A phenylalanine on a helix of the target, a DUF6283 family protein from Actinomycetes, is the most distinctive residue of the site where a 65-residue minibinder is modelled. All structures and outcomes here are computed predictions, plausible but untested by experiment.

Target sequence: MDDQQIGPPVPRPCASCPYRRDAPSGVWHASEYAKLPRYDAETGLQPGGLFQCHQNDGADARRRICAGWAGCHDGDELLALRLAVFSGQISPETAQSVVNYRSPVPLFDSGAEAAIHGVRDIDIPDSAALRAIEKIRRVRGDISETA

Starting binder: REIDIDDLSAEELKKLMRRFGDEIPESAYPYFAPFLREIEGFSIENKQQIVRIARDKYGFEVILN

A model of the two together, with the target as the first chain:
């Protein structure tokens, strides 16, 4: 992975961002929601990888740090941020943008709260969740339409 | 080269940065200092990632204890 490809958070978390209090439940696979509480742990016990935004992950767009992740967690305590600077995956300036990021929309107070919400309707997603899933499938191509 | 990560202080990080100055800019210092002070609480997986980055990016071996 190029050490200059990962960009700062977008100004507004995407509509399907699991950290948004208004995001539909059940949009992501259970394994994605399982990642969120791990970032609540003490810094040294957290995942070492950045949590990246899905909607701009294509070959046509620069990968970006998830804005909901940046706004929900304390950037000064994020291991993934420190490791990304250490490895050169992001610049110190990009890391500072995560530390300073403030979401314009309400977020959950923790990854655990976001995960609890996200898994609530995972077996029976409502119409808003189904629309979000369809939009994500068009962008990522890694979620089967025949699930 | 070998660096025992348990002995790496903020002062030793600055010495390391001076030794490889073009590879670790001073603007990155705030992200290394807390990192190194907290290393004792890191999971084995995360310590191993630090060793891998140090070797692959900076050319030195970090020893885990």

That phenylalanine, target F86, meets binder F32 and F35 from helix 2 and I53 and Y58 from helix 3. Nearby, target L79 and L83 offer more nonpolar surface, and target R82 forms a salt bridge with binder E38. Every mutation is in the binder, and each variant is built on and compared with the incumbent, the best design so far.

## Variant 1: I53->N

I53->N is predicted to bind more weakly than the starting design. The isoleucine, in helix 3, lies against target F86 and S87. Asparagine has no reliable pose, but a polar amide is presumably a poor partner for the aromatic ring.

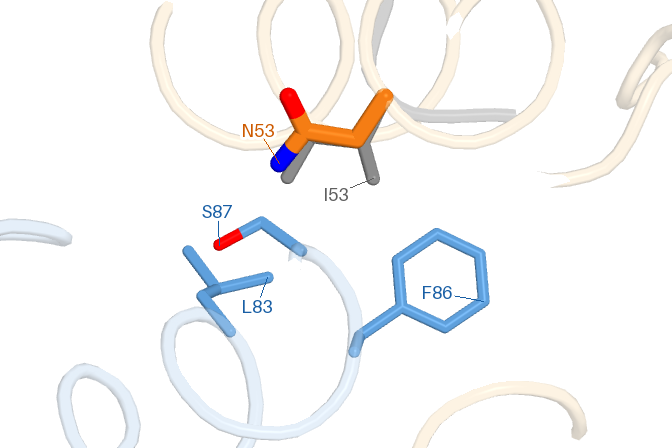
I53->N beside target L83, F86 and S87, with the old side chain gray, the new one orange and target residues blue. The close-ups each come from a single predicted structure, whose polar contacts are dashed; the text follows the consensus of the predictions, so the two can differ.

## Variant 2: A54->G

The calculation disfavors A54->G. This helix 3 alanine only grazes target F86, and the variant cannot be placed with confidence. Glycine removes a methyl group and tends to loosen helices, so the cost may lie within the binder.

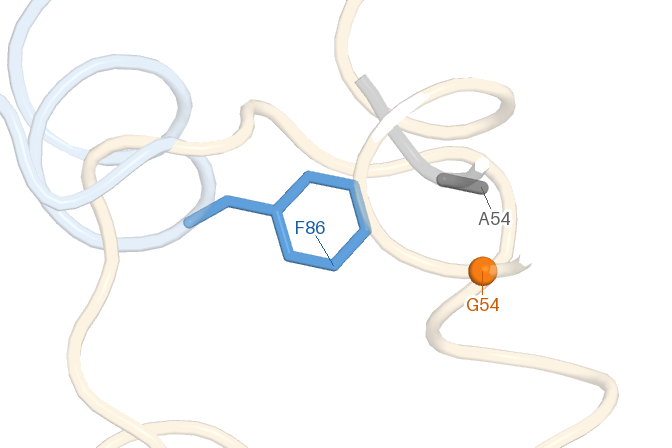
A54->G near target F86, with the variant laid onto the incumbent's pose.

## Variant 3: F35->G + F42->L

F35->G + F42->L comes out about level with the incumbent, which is retained. F35 covers target L79, R82, L83 and F86, while F42, in a loop, rests on target G44 and L79. Losing both rings might be expected to hurt, and without a trustworthy pose the tie remains unexplained.

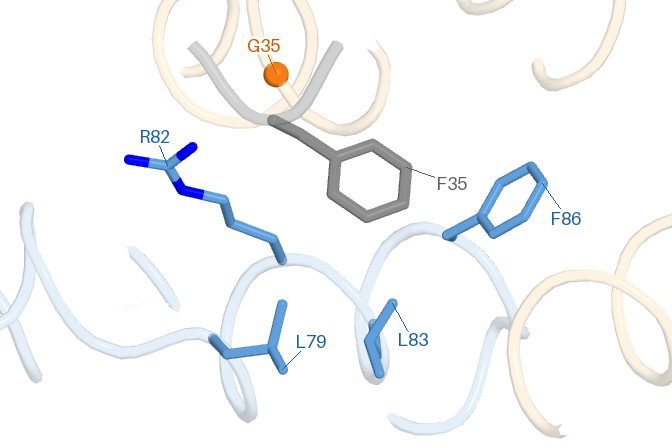
F35->G with target L79, R82, L83 and F86.

## Variant 4: F35->M

F35->M is predicted to bind far more tightly and becomes the incumbent. Methionine keeps the ring's partners, target L79, R82, L83 and F86, while binder Y31 and P34 now also reach target R82. A slender, flexible nonpolar chain probably fits this patch better, letting helix 2 settle against the arginine.

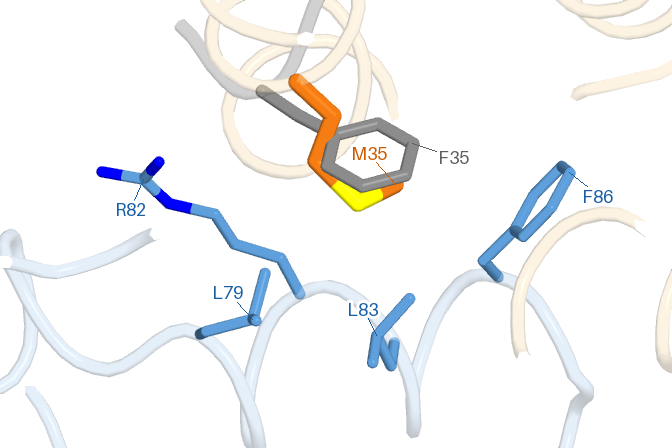
F35->M with target L79, R82, L83 and F86.

## Variant 5: A28->K + F42->D

A28->K + F42->D comes out far behind in the prediction. A28 lightly brushes target V85 and P92, and F42 covers target G44 and L79. Both mutations bring charge to largely nonpolar surfaces, a plausible penalty, but the pose is uncertain and neither can be singled out.

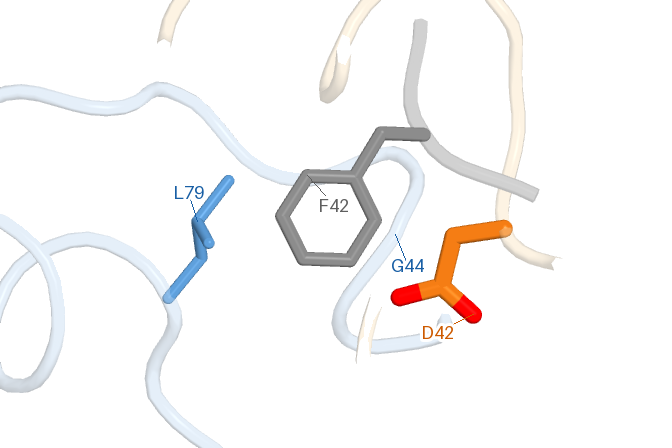
F42->D with target G44 and L79.

## Variant 6: A54->S

A54->S is far inferior by the score. A54 has no persistent target contact in this incumbent, and the variant lacks a dependable pose. Serine, like glycine, supports a helix less well than alanine, which again suggests an effect on the binder's fold.

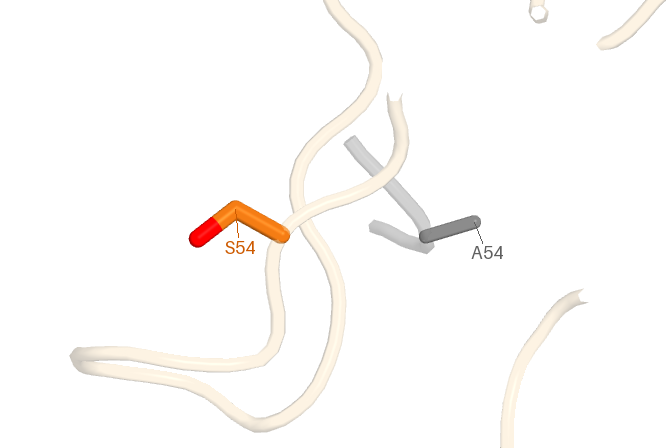
A54->S laid onto the incumbent's pose, with no target residue close enough to draw.

## Variant 7: S27->F

With S27->F, binding is predicted to weaken. The loop serine touches target P92, and phenylalanine keeps that contact while extending to target V85. The added contact brings no benefit, for reasons the interface does not reveal.

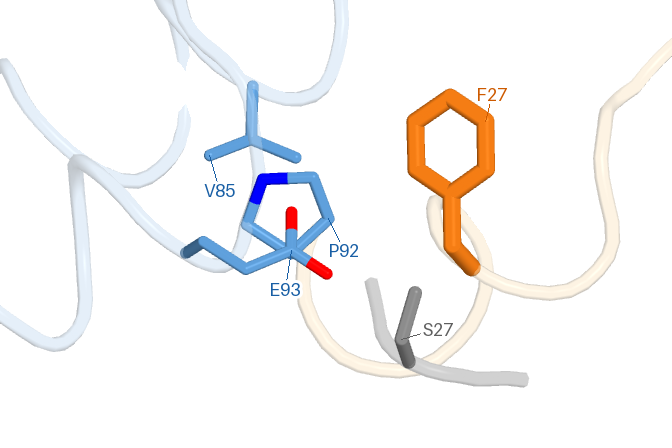
S27->F with target V85, P92 and E93.

## Variant 8: P34->W + M35->F

P34->W + M35->F is strongly disfavored by the calculation. Tryptophan spreads from the proline's partner, target R82, to target T43 and L79, while residue 35 loses L79. Binder F20 and I24 also leave target F86, and Y31 leaves target A95. Adjacent rings may displace helix 2, although undoing the favorable methionine could itself account for much of the loss.

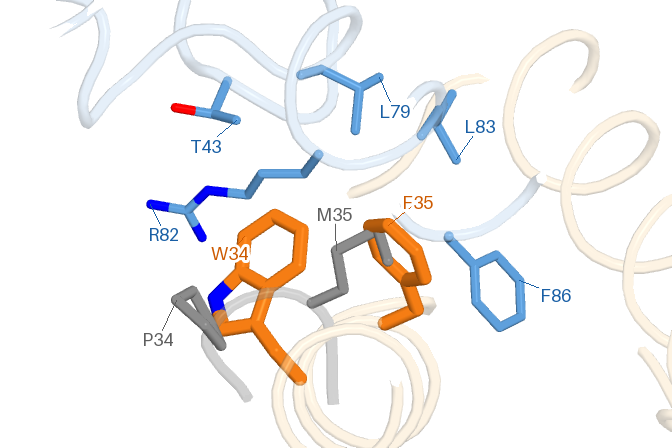
P34->W + M35->F with target T43, L79, R82, L83 and F86.

## Variant 9: M35->V + I50->P

The prediction puts M35->V + I50->P far behind. M35 spans the patch from target L79 to F86, whereas I50 only skims target L83 and F86. Valine has less reach and proline is likely to disrupt helix 3, so either could be responsible, and no credible pose is available to consult.

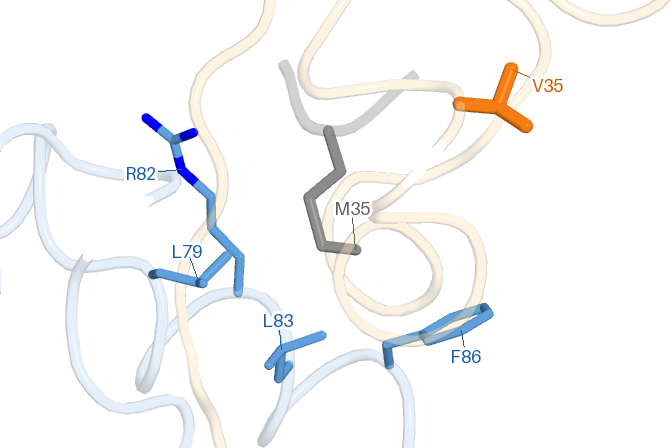
M35->V with target L79, R82, L83 and F86, laid onto the incumbent's pose.

## Variant 10: A28->P

A28->P is inferior by the score. Proline sits more firmly on target P92 than alanine does, but binder S27 loses P92, and Y31 loses target V85 and A95. Its constrained backbone may reshape the loop at its neighbors' expense.

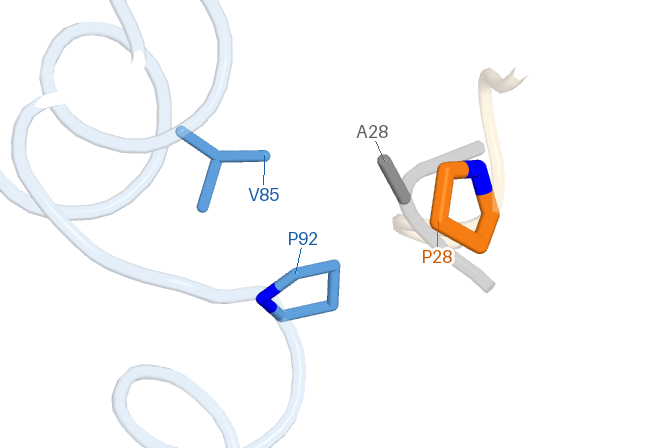
A28->P with target V85 and P92.

## Variant 11: K57->L

Weaker binding is predicted for K57->L. Both side chains lie against target S87 from helix 3, so the contacts offer no explanation. Lysine may simply be better suited to a partly exposed position beside a polar residue.

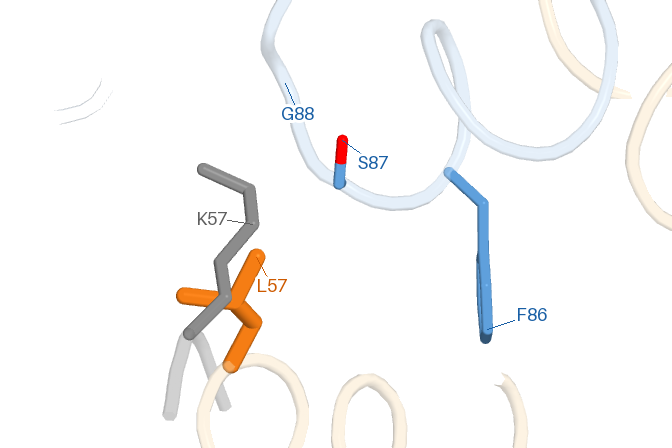
K57->L with target F86, S87 and G88.

## Variant 12: K47->R

K47->R comes out ahead in the prediction and is carried forward. Neither residue makes lasting contact with the target, and the positive charge is conserved. The gain is presumably indirect, perhaps through stabilization of helix 3.

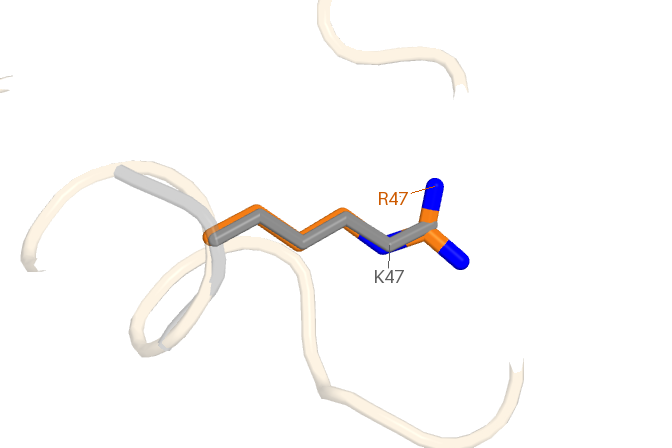
K47->R, with no target residue close enough to draw.

## Variant 13: F32->V + V62->E

The calculation disfavors F32->V + V62->E. Valine at 32 still touches target F86, though it offers less surface than the ring. Loop position 62 stays clear of the target with either side chain, and this variant alone cannot apportion the loss.

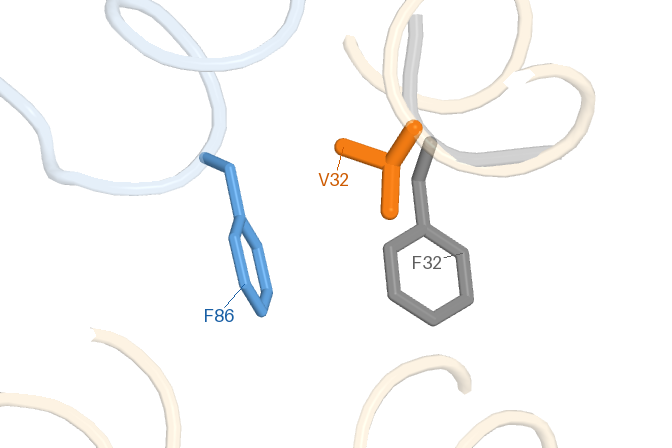
F32->V with target F86.

## Variant 14: F32->V

F32->V by itself is also predicted to bind more weakly, so the previous loss does not require V62->E. Contact with target F86 persists, but binder I53 slips off target L83. The larger ring probably both covers F86 and supports the surrounding packing.

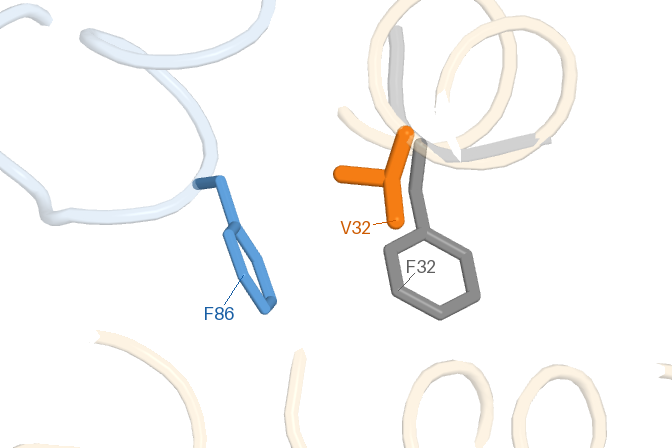
The single mutation F32->V with target F86.

## Variant 15: E38->R

E38->R falls far behind in the prediction. The helix 2 glutamate's salt bridge to target R82 disappears, and arginine finds no stable partner, plausibly because like charges repel. Binder I50 gains target L83, but I53 loses it and I24 loses target F86.

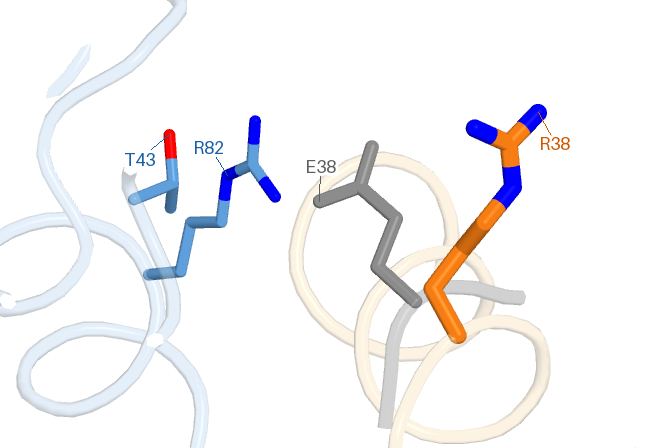
E38->R with target T43 and R82.

## Variant 16: E38->K

E38->K is predicted to bind much more weakly. Lysine likewise forfeits the salt bridge, and binder S27, Y31 and M35 lose target P92, R82 and L79, respectively. The agreement between the two basic residues suggests that the negative charge is what matters.

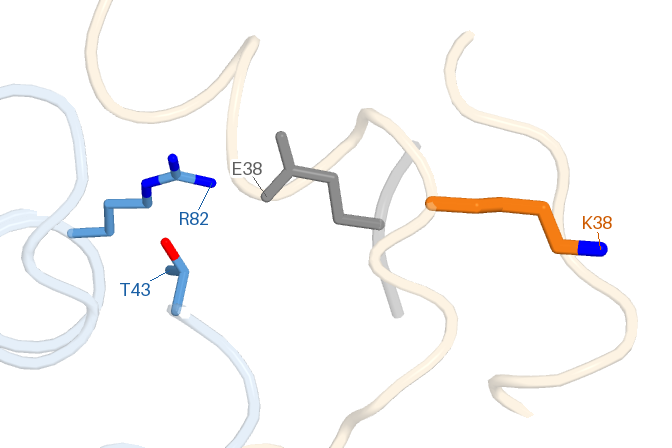
E38->K with target T43 and R82.

## Variant 17: S27->E + A28->I

S27->E + A28->I is superior by the score and becomes the incumbent. Glutamate retains only a glancing contact with target P92, while isoleucine nestles against target V85, F86 and P92, which alanine scarcely reached. Binder Y31 gains a hydrogen bond to the P92 backbone. Better filling of this nonpolar corner is a likely cause, but the mutations are not tested separately.

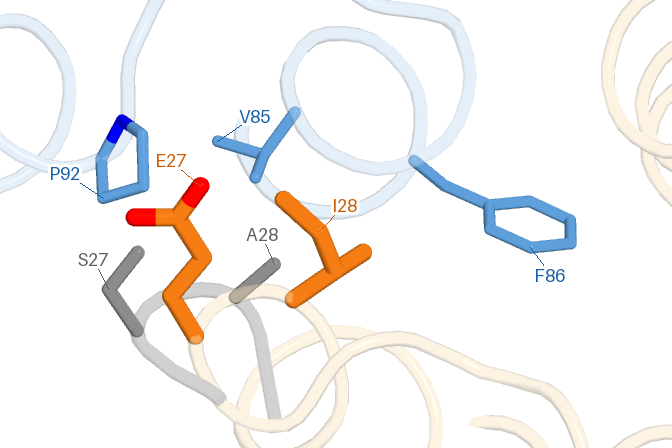
S27->E + A28->I with target V85, F86 and P92.

## Variant 18: A54->S

On the new incumbent, A54->S is again strongly disfavored by the calculation. Serine grazes target F86 much as alanine does, yet binder I24 loses F86, P34 loses target R82, and Y31 loses its hydrogen bond to target P92. Such scattered changes suggest a shift in the binder's own packing.

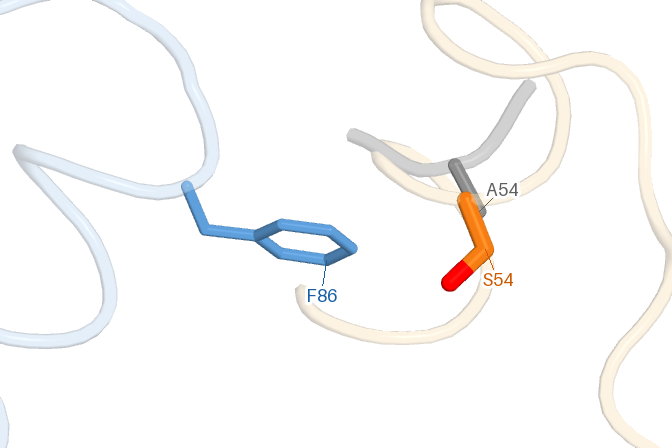
A54->S with target F86.

## Variant 19: P34->Y

Much weaker binding is predicted for P34->Y. Tyrosine keeps the proline's contact with target R82, and binder I50 gains target L83. However, I24 leaves target F86, I28 leaves target V85, and Y31's hydrogen bond to target P92 breaks. As with tryptophan, a bulky ring here may unseat helix 2 and the preceding loop.

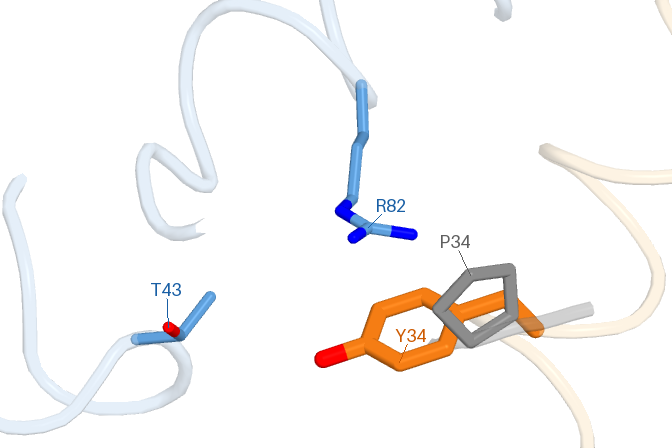
P34->Y with target T43 and R82.

## The final design and the demands of the site

The best design overall carries S27->E + A28->I + F35->M + K47->R. It is predicted to bind far more tightly than the starting design, and its interface is modelled with confidence.

Final binder: REIDIDDLSAEELKKLMRRFGDEIPEEIYPYFAPMLREIEGFSIENRQQIVRIARDKYGFEVILN

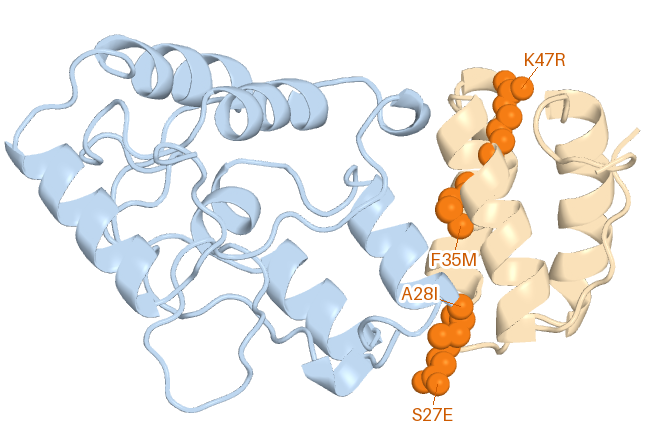
The final complex, with the target pale blue, the binder pale orange and side chains that differ from the start as orange spheres.

The predictions favor a nonpolar enclosure around target F86, built from binder I24, I28, F32, M35, I53 and Y58. Flexible methionine is preferred to phenylalanine at 35, whereas 32 does better with its ring than with valine, and 53 with isoleucine than with asparagine. Isoleucine at 28, paired with glutamate at 27, suits the corner at target V85 and P92, beside binder Y31.

Target R82 calls for an acidic partner at binder 38, even with target E77 nearby, and for compact proline at 34. Binder F42 covers target G44 and L79, while binder S43 and N46 hydrogen-bond to that target loop's backbone, although no variant isolates their contributions. In helix 3, the calculation prefers arginine at 47, alanine at 54 and lysine at 57.

The predictions argue against positive charge at 38, large rings at 27 or 34, proline at 28, and glycine or serine at 54. A new local contact is no guarantee of improvement, particularly when it displaces packing elsewhere on the site.